# Nanobody variants against the loops of a bacterial porin

A tryptophan in one of the target's loops was the most distinctive residue of this binding site, a broad aromatic ring among smaller side chains and exposed stretches of backbone. The target was a porin from Betaproteobacteria, and the binder was a nanobody of 112 residues.

Target sequence: MKKTLLATALALCATSTAYAADPEPDFTFTGNAGLFSDYRFRGFSQTNLKPAMQGGFDFAHKSGFYLGNWNSNVASELFSGGNLEMDFYGGYKFKYEDFAFDVGGLYYYYPGSKLNGSTIDNFELYGAVGWGPFTLKYSHGMTDFFGAPNSKNNYYLDLGAAFDLGDGWGANAHVGYQKLKNDATGLDHYVDYKAGVTKDLNGWILGLSLVTTSKKDWVITNKGKNAGRFGAVLGLSKAF

Starting nanobody: EVQLVESGGGLVQAGGSLRLSCVASGIDLKYSSVAWYRQPPGNERDWVATIHPEETKYADSVKGRFTVSRDNAKNTLYLQMNSLEPEDTATYYCWDFNHKIWGQGTLVTVSS

Structure prediction before any mutation:
């Protein structure tokens, strides 16, 4: 059974490594690291259209239970003085017939951030279903959306696809819909788009993605550029 | 170093008008999505209005009575409040979605 189909949709772009030579252990502990020309979160640059170093760790038990951590630098002026995003997640994966399910939670931690007696940390609960190359994921905001007042119960709907093209080539795409509680924030929704290709170079994954949003000017970089603008992201990563 | 400062609050009779200001320093409001929120006594903060670079949105309770605007030369967000009602009594705050900062607030009291 191929374990990588659904497990990598959350924090990692298009990771599909599986070795079927040995019996499955009771648990796995893996890591990953990568360099990216830009960190786009749901289409918006978190790094002022500048490079990011990303990586984390994943624990998975054969029962379907998992815990993980993923990290990236972020621009401090966009995160109330914080310069690091640390994500912590965990959940349970199971299958029924041709469908793969994933339910869990994701906590976004911004060490060093300071906001007038409150927090920009974020917590979401999610559920996902996978079928063949496709994944549909719903994320529900249990907290205010990264500190935005009165934005609890925001949600994100993600439709993604990943294809193995052979010879180490892969292709992926995703469309995301973020609803931000217009009646309580004046932010209605936006859509983000991503399409990309990858090449596996002896365990190193070289990737190129095109990214854009429907609301390019909702976040502005420190140089006055639209953080949601159409752009390309080049990445090099490896799983360990 | 980044700061939002609200001003212009005070006591006003029902039916009156008031203009609030939010002056920014250390950031440029021109390109930000910026909002007014208000906190009535004993209640949570409620959204009032949001100005984006290309659009402006208002809460239903203030449509037609309140107008948000921006003076880029002064790096200042304004809230013009007309036809004030006692239910508009609150501390008014400005918020910058891009930089995730609040102002300290300015009190508006509308007497019946």
């Amino acid at each position: 059974m191929k374990k990588t189909l659904l497990a990598t949709a959350l924090a990692l772009c298009a990771t599909s490594t599986a070795y079927a030579a040995d019996p499955e252990p009771d648990f796995t502990f893996t890591g990953n690291a990568g360099l990216f020309s830009d960190y786009r979160f749901r289409g918006f640059s978190q790094t002022n259209l500048k490079p990011a170093m990303q990586g984390g760790f994943d624990f998975a038990h054969k029962s379907g239970f998992y815990l993980g951590n993923w990290n990236s630098n972020v621009a401090s002026e966009l995160f109330s003085g914080g310069n690091l995003e640390m994500d912590f997640y965990g959940g349970y994966k199971f299958k029924y017939e041709d469908f793969a399910f994933d339910v869990g939670g994701l906590y976004y931690y911004y060490p060093g951030s300071k906001l007038n007696g409150s927090t920009i940390d974020n917590f979401e609960l999610y559920g996902a279903v996978g079928w063949g190359p496709f994944t549909l994921k719903y994320s529900h905001g249990m907290t205010d959306f990264f500190g935005a007042p009165n934005s609890k119960n925001n949600y994100y709907l993600d439709l993604g696809a990943a294809f193995d093209l052979g010879d180490g080539w892969g292709a992926n795409a995703h469309v995301g819909y973020q609803k931000l509680k217009n009646d309580a924030t004046g932010l209605d929704h936006y859509v983000d788009y991503k399409a990309g290709v990858t090449k596996d170079l002896n365990g190193w994954i070289l990737g190129l993605s095109l990214v854009t949003t429907s609301k390019k000017d909702w976040v502005i970089t420190n140089k006055g550029k639209n953080a949601g603008r159409f752009g390309a992201v080049l990445g090099l990563s490896k799983a360990f | 170093e980044v700061q939002l400062v609200e001003s212009g609050g005070g006591l006003v009779q029902a039916g009156g008008s008031l203009r609030l200001s939010c002056v920014a320093s250390g950031i440029d409001l021109k390109y930000s999505s910026v909002a007014w929120y208000r906190q009535p006594p004993g209640n949570e903060r409620d959204w009032v209005a949001t100005i984006h670079p290309e659009e402006t949105k208002y809460a239903d309770s203030v449509k037609g009575r309140f107008t948000v605007s921006r003076d880029n030369a002064k790096n200042t967000l304004y809230l013009q409040m007309n036809s004030l009602e006692p239910e508009d009594t609150a501390t008014y705050y400005c918020w910058d979605f891009n930089h995730k900062i609040w102002g300290q607030g300015t009190l508006v009291t509308v007497s019946s």

Residues are numbered sequentially along each chain, without an antibody numbering scheme. Nothing was measured: the structures were computed, and every effect on binding was judged from how a prediction model rated the interface.

In the starting model, the nanobody's second binding loop (CDR2) met that tryptophan, Trp218, along with the porin's Gly186 and Leu187. CDR1 touched target Ile220, CDR3 reached the stretches around target Leu78 and Ala148, and framework residues lay against target Pro149 and Thr185. Each trial altered the template, meaning the best design so far, and was compared with it.

1. K57Y, in CDR2, ranked lower than the template. Lys57 had only grazed the porin's Asn182, Gly186 and Asp188, and the tyrosine could not be placed with confidence. A flexible, positive side chain may suit this polar, acidic patch better than a ring, though such light contacts explain little.

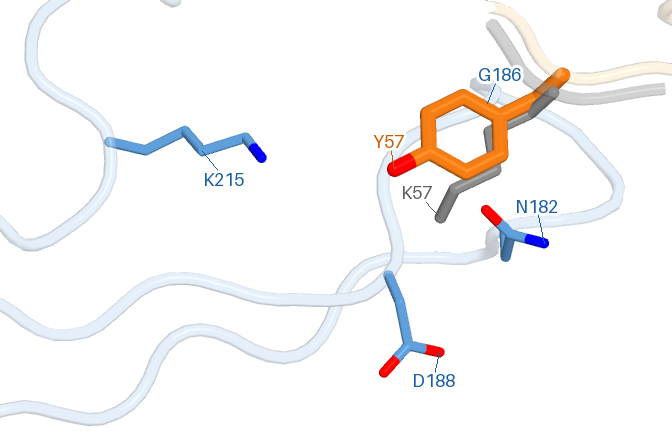
K57Y near target Asn182, Gly186 and Asp188, with the old side chain in gray, the new one in orange and target residues in blue. These views use one predicted model apiece and draw its polar contacts as dashes; a bond that most other predictions lack is treated as absent in the text.

2. With F97V, in CDR3, predicted binding was reduced. Phe97 had rested against target Ala148, Thr185 and Leu187, bridging two loops, whereas valine held no consistent contact. The nanobody's Trp47 also lost its hydrogen bond to the Thr185 backbone, and its Trp95 came away from target Leu115 and Gly147. Valine was probably too small to fill the space.

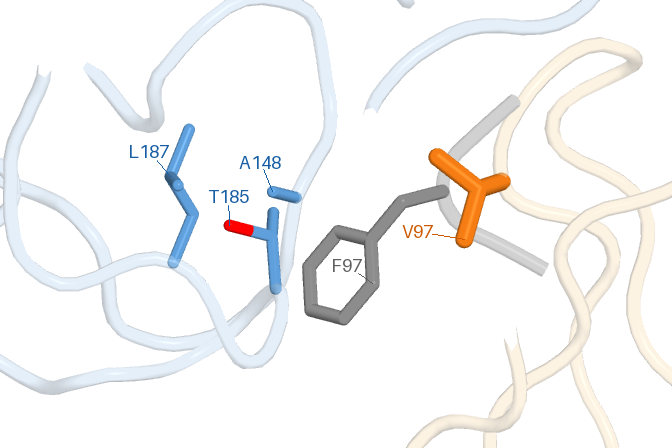
F97V beside target Ala148, Thr185 and Leu187.

3. H99T, also in CDR3, gave a poorer predicted binder. His99 had leaned on Glu77, in a helical part of the porin. The shorter threonine may not reach that far, but its modelled position was too uncertain to tell.

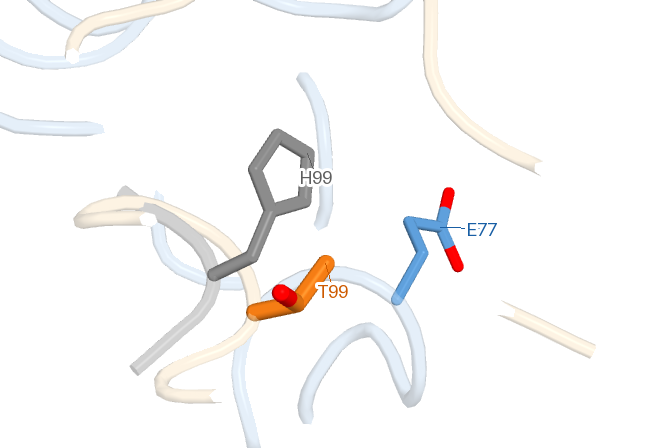
H99T next to target Glu77.

4. After K100Y, at the next CDR3 position, predicted affinity decreased sharply. The Lys100 side chain had donated a hydrogen bond to the backbone of target Leu78 and lain against Ile120 and Phe146, while its own backbone bonded to target Ser80. Lysine offers a slender hydrocarbon stem with a charged tip, which a rigid ring may be unable to mimic. No reliable placement emerged for the tyrosine.

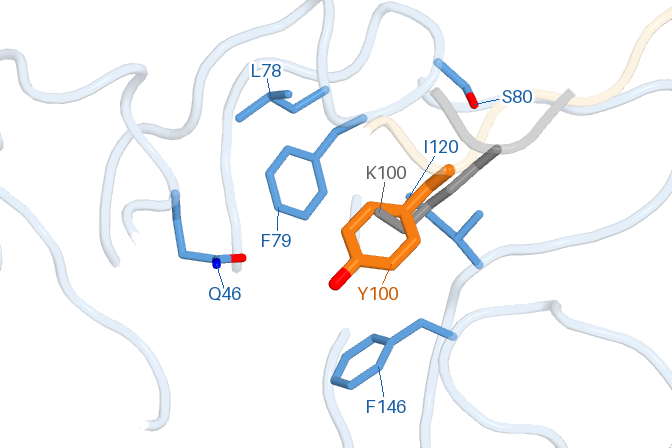
K100Y among target Leu78, Ser80, Ile120 and Phe146.

5. Glutamine at the same position, K100Q, ranked lower. It can donate a hydrogen bond, but it is shorter than lysine and neutral, so it may have served the porin's Leu78 backbone less well. The model left its contacts unresolved.

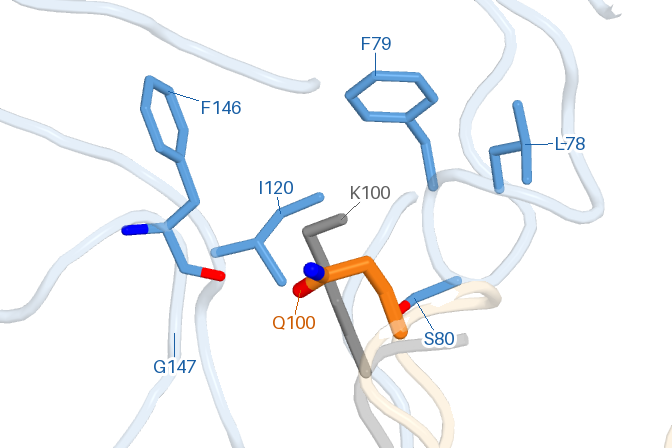
K100Q with target Leu78, Phe79, Ser80, Ile120 and Phe146.

6. K100M made a much poorer predicted binder. Methionine, whose position was also uncertain, resembles lysine's stem but cannot donate the hydrogen bond to target Leu78. Taken together, the three replacements suggested that this spot favored both reach and a positive, hydrogen-bonding tip. The starting design remained the template.

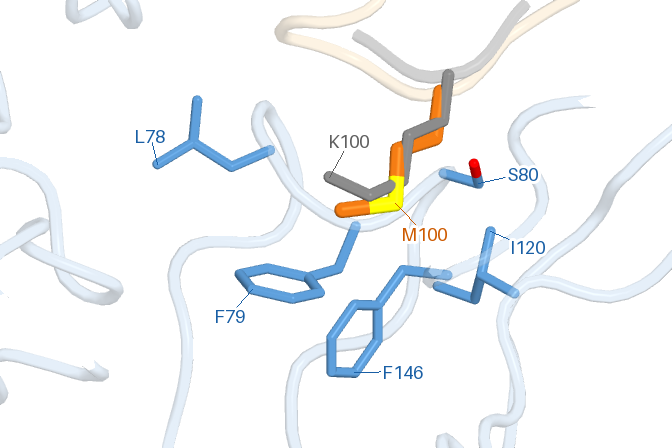
K100M and the surrounding target residues Leu78, Ser80, Ile120 and Phe146.

7. With N98T, in CDR3, the modelled interface improved, and this variant became the template. Asn98 had formed a hydrogen bond to the backbone of target Trp218, while threonine merely brushed the porin's Glu77, Leu78, Trp218, Val219 and Ile220. The nanobody's Tyr37 also lost its bond to the backbone of target Ala184. A compact, partly nonpolar side chain may suit these mostly hydrophobic neighbors, but the contacts did not account for the gain.

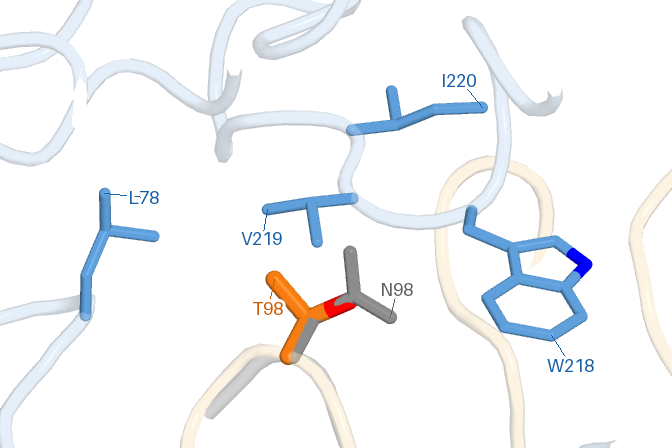
N98T near target Leu78, Trp218, Val219 and Ile220.

8. H52R, in CDR2, ranked far below the new template. His52 had bonded to the backbone of target Gly186 and pressed against Trp218, and arginine traded both interactions for contact with target Leu187. In the nanobody's framework, Tyr37 lost its bond to the porin's Pro149 backbone, and Trp47 lost both its bond and its packing with target Thr185. The longer side chain seemed to unsettle the fit well beyond its own position.

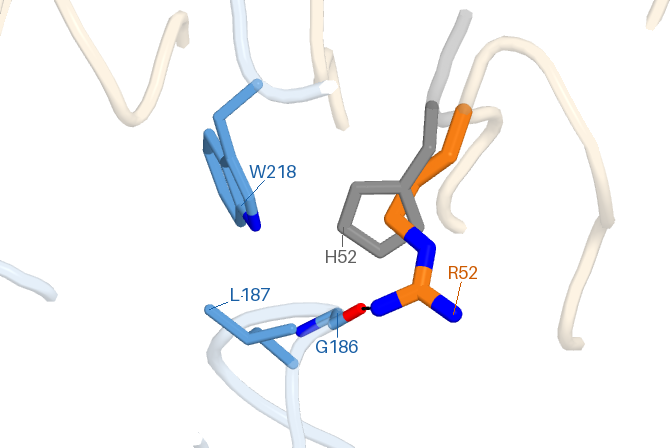
H52R beside target Gly186, Leu187 and Trp218.

9. The substitution H99N reduced predicted binding. In this template, His99 touched target Glu77 and also formed a hydrogen bond with Asn222. Asparagine kept the Glu77 contact and bonded through its backbone to target Ser80, but the link to Asn222 was gone. Since threonine had also ranked lower here, the size and reach of the histidine ring may matter.

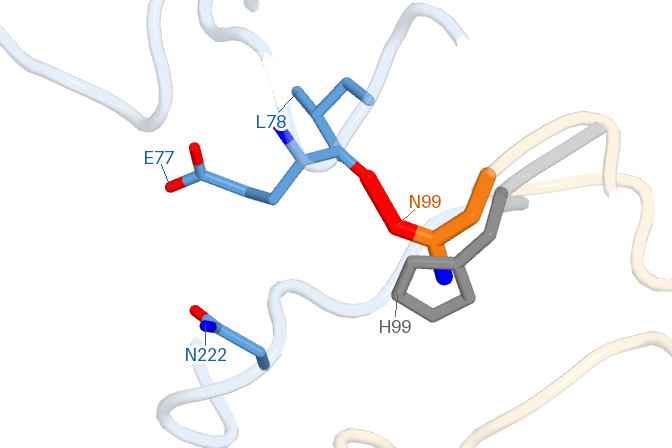
H99N with target Glu77, Leu78 and Asn222.

10. When W95R was introduced in CDR3, the modelled interface deteriorated badly. Trp95 had covered the porin's Gly147, Ala148 and Pro149, whereas arginine only skimmed target Leu115 and Phe146 through Ala148. The nanobody's Thr98 gained a bond to the Trp218 backbone and contact with target Val219, but its Tyr37 lost the bond to Pro149. This small-sided, uncharged stretch of the porin probably suited a flat ring better than a mobile charge.

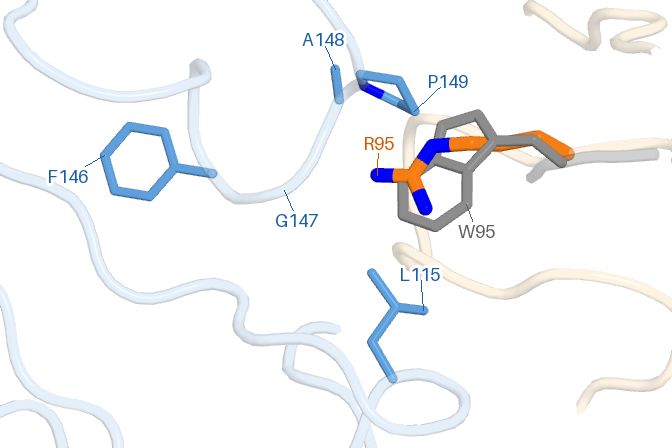
W95R near target Leu115 and the stretch from Phe146 to Pro149.

11. The CDR1 pair D28T+S33I increased predicted affinity, and both substitutions were carried forward. Position 28 had no stable contact with the porin before or after. At position 33, serine had scarcely reached target Trp218, while isoleucine nestled against both Trp218 and Leu187. The nanobody's Tyr37 also regained its bond to the Ala184 backbone. The added hydrophobic packing is a plausible cause, but neither substitution was tried alone, so neither can take the credit.

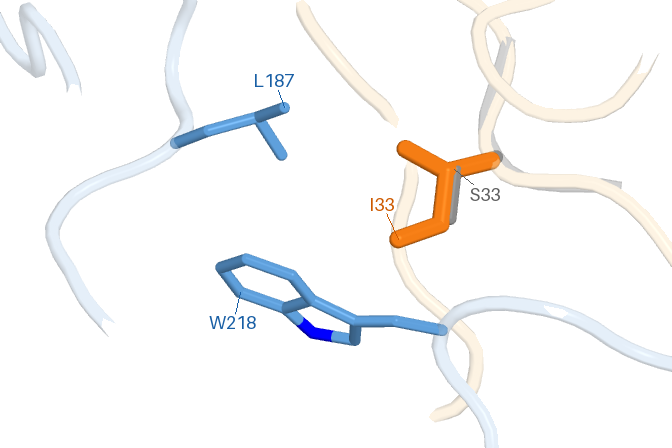
S33I next to target Leu187 and Trp218.

12. With F97L, predicted binding was greatly reduced. Leucine kept the contact with target Leu187 but gave up those with Ala148 and Thr185. The nanobody's Tyr37 and Trp47 lost their bonds to the backbones of target Pro149 and Thr185, respectively, and its Trp95 lifted off Pro149. As with valine, hydrophobic character alone appeared insufficient, and the full ring was probably needed to span the two loops.

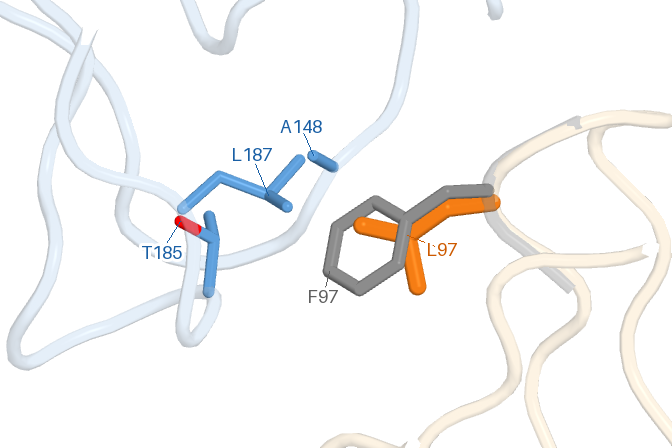
F97L among target Ala148, Thr185 and Leu187.

13. Y31R, in CDR1, produced a better predicted binder, which took over as the template. Tyr31 had rested on target Ile220 and Gly224. Arginine still lay along Ile220 and added hydrogen bonds to the Gly224 backbone and to target Asn226, while the nanobody's Tyr37 gained contact with target Asn150. The likely advantage was that arginine's stem preserved the packing while its tip reached polar partners.

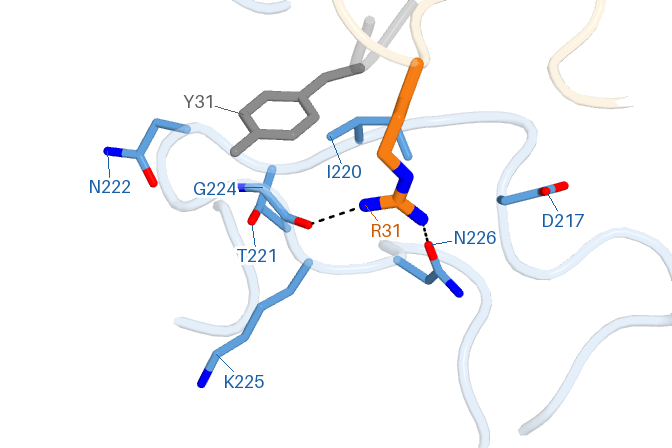
Y31R alongside target Ile220, Gly224 and Asn226.

14. K57T+K100Y, spanning CDR2 and CDR3, ranked far lower. In this template, Lys57 bonded to target Asn182 and the Gly186 backbone and also packed against Gly186; threonine kept only the backbone bond. Tyr100 touched target Leu78, Ile120 and Phe146, but lacked lysine's hydrogen bonds to Leu78 and Ser80 and its contact with Phe79. The nanobody's Tyr37 lost its bond to target Pro149 and its contact with Asn150, and its Trp95 parted from target Ala148. K100Y alone had ranked far lower on the starting design, so it may explain much of this result, while the effect of K57T was not isolated.

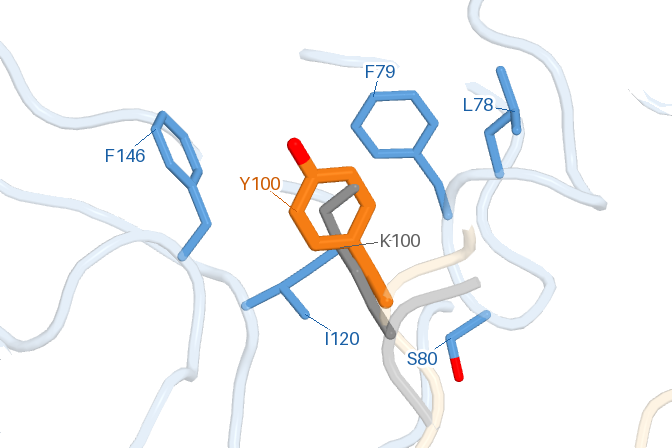
K100Y beside target Leu78, Phe79, Ser80, Ile120 and Phe146.

The best design overall came from trial 13. It carried D28T+Y31R+S33I+N98T and ranked far higher than the starting nanobody, and its interface was predicted with confidence.

Final nanobody: EVQLVESGGGLVQAGGSLRLSCVASGITLKRSIVAWYRQPPGNERDWVATIHPEETKYADSVKGRFTVSRDNAKNTLYLQMNSLEPEDTATYYCWDFTHKIWGQGTLVTVSS

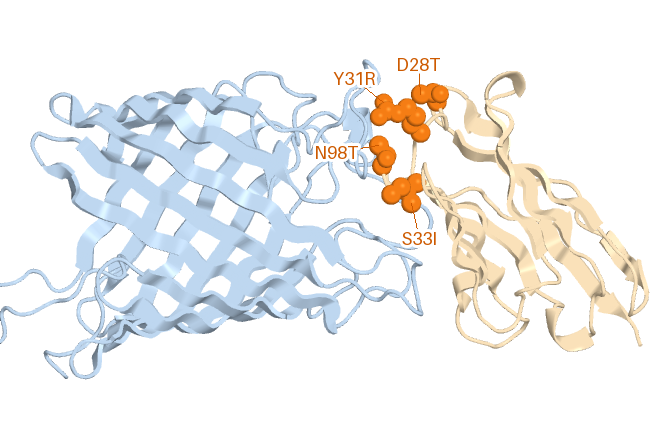
The whole final complex, with the porin in pale blue, the nanobody in pale orange and the side chains that differ from the start as orange spheres.

Against this porin, the predictions favored a binder that laid rings across the loops and formed hydrogen bonds to their exposed backbone. The nanobody's Trp95 covered target Gly147 through Pro149, its Phe97 bridged target Ala148 to Thr185 and Leu187, and its His52 linked target Gly186 to Trp218. Framework residues Tyr37 and Trp47 were never substituted, but their bonds to the porin's Pro149 and Thr185 repeatedly disappeared in lower-ranked variants.

Around that core, the predictions favored long, positive side chains that could both pack and donate hydrogen bonds: arginine at binder position 31 and lysine at 57 and 100. They also preferred histidine at 99, threonine over asparagine at 98, and isoleucine at 33 against target Trp218, although that was tried only together with Thr28. They argued against shrinking the nanobody's Phe97 or His99, putting arginine in place of its His52 or Trp95, and replacing its Lys57 or Lys100 with neutral side chains.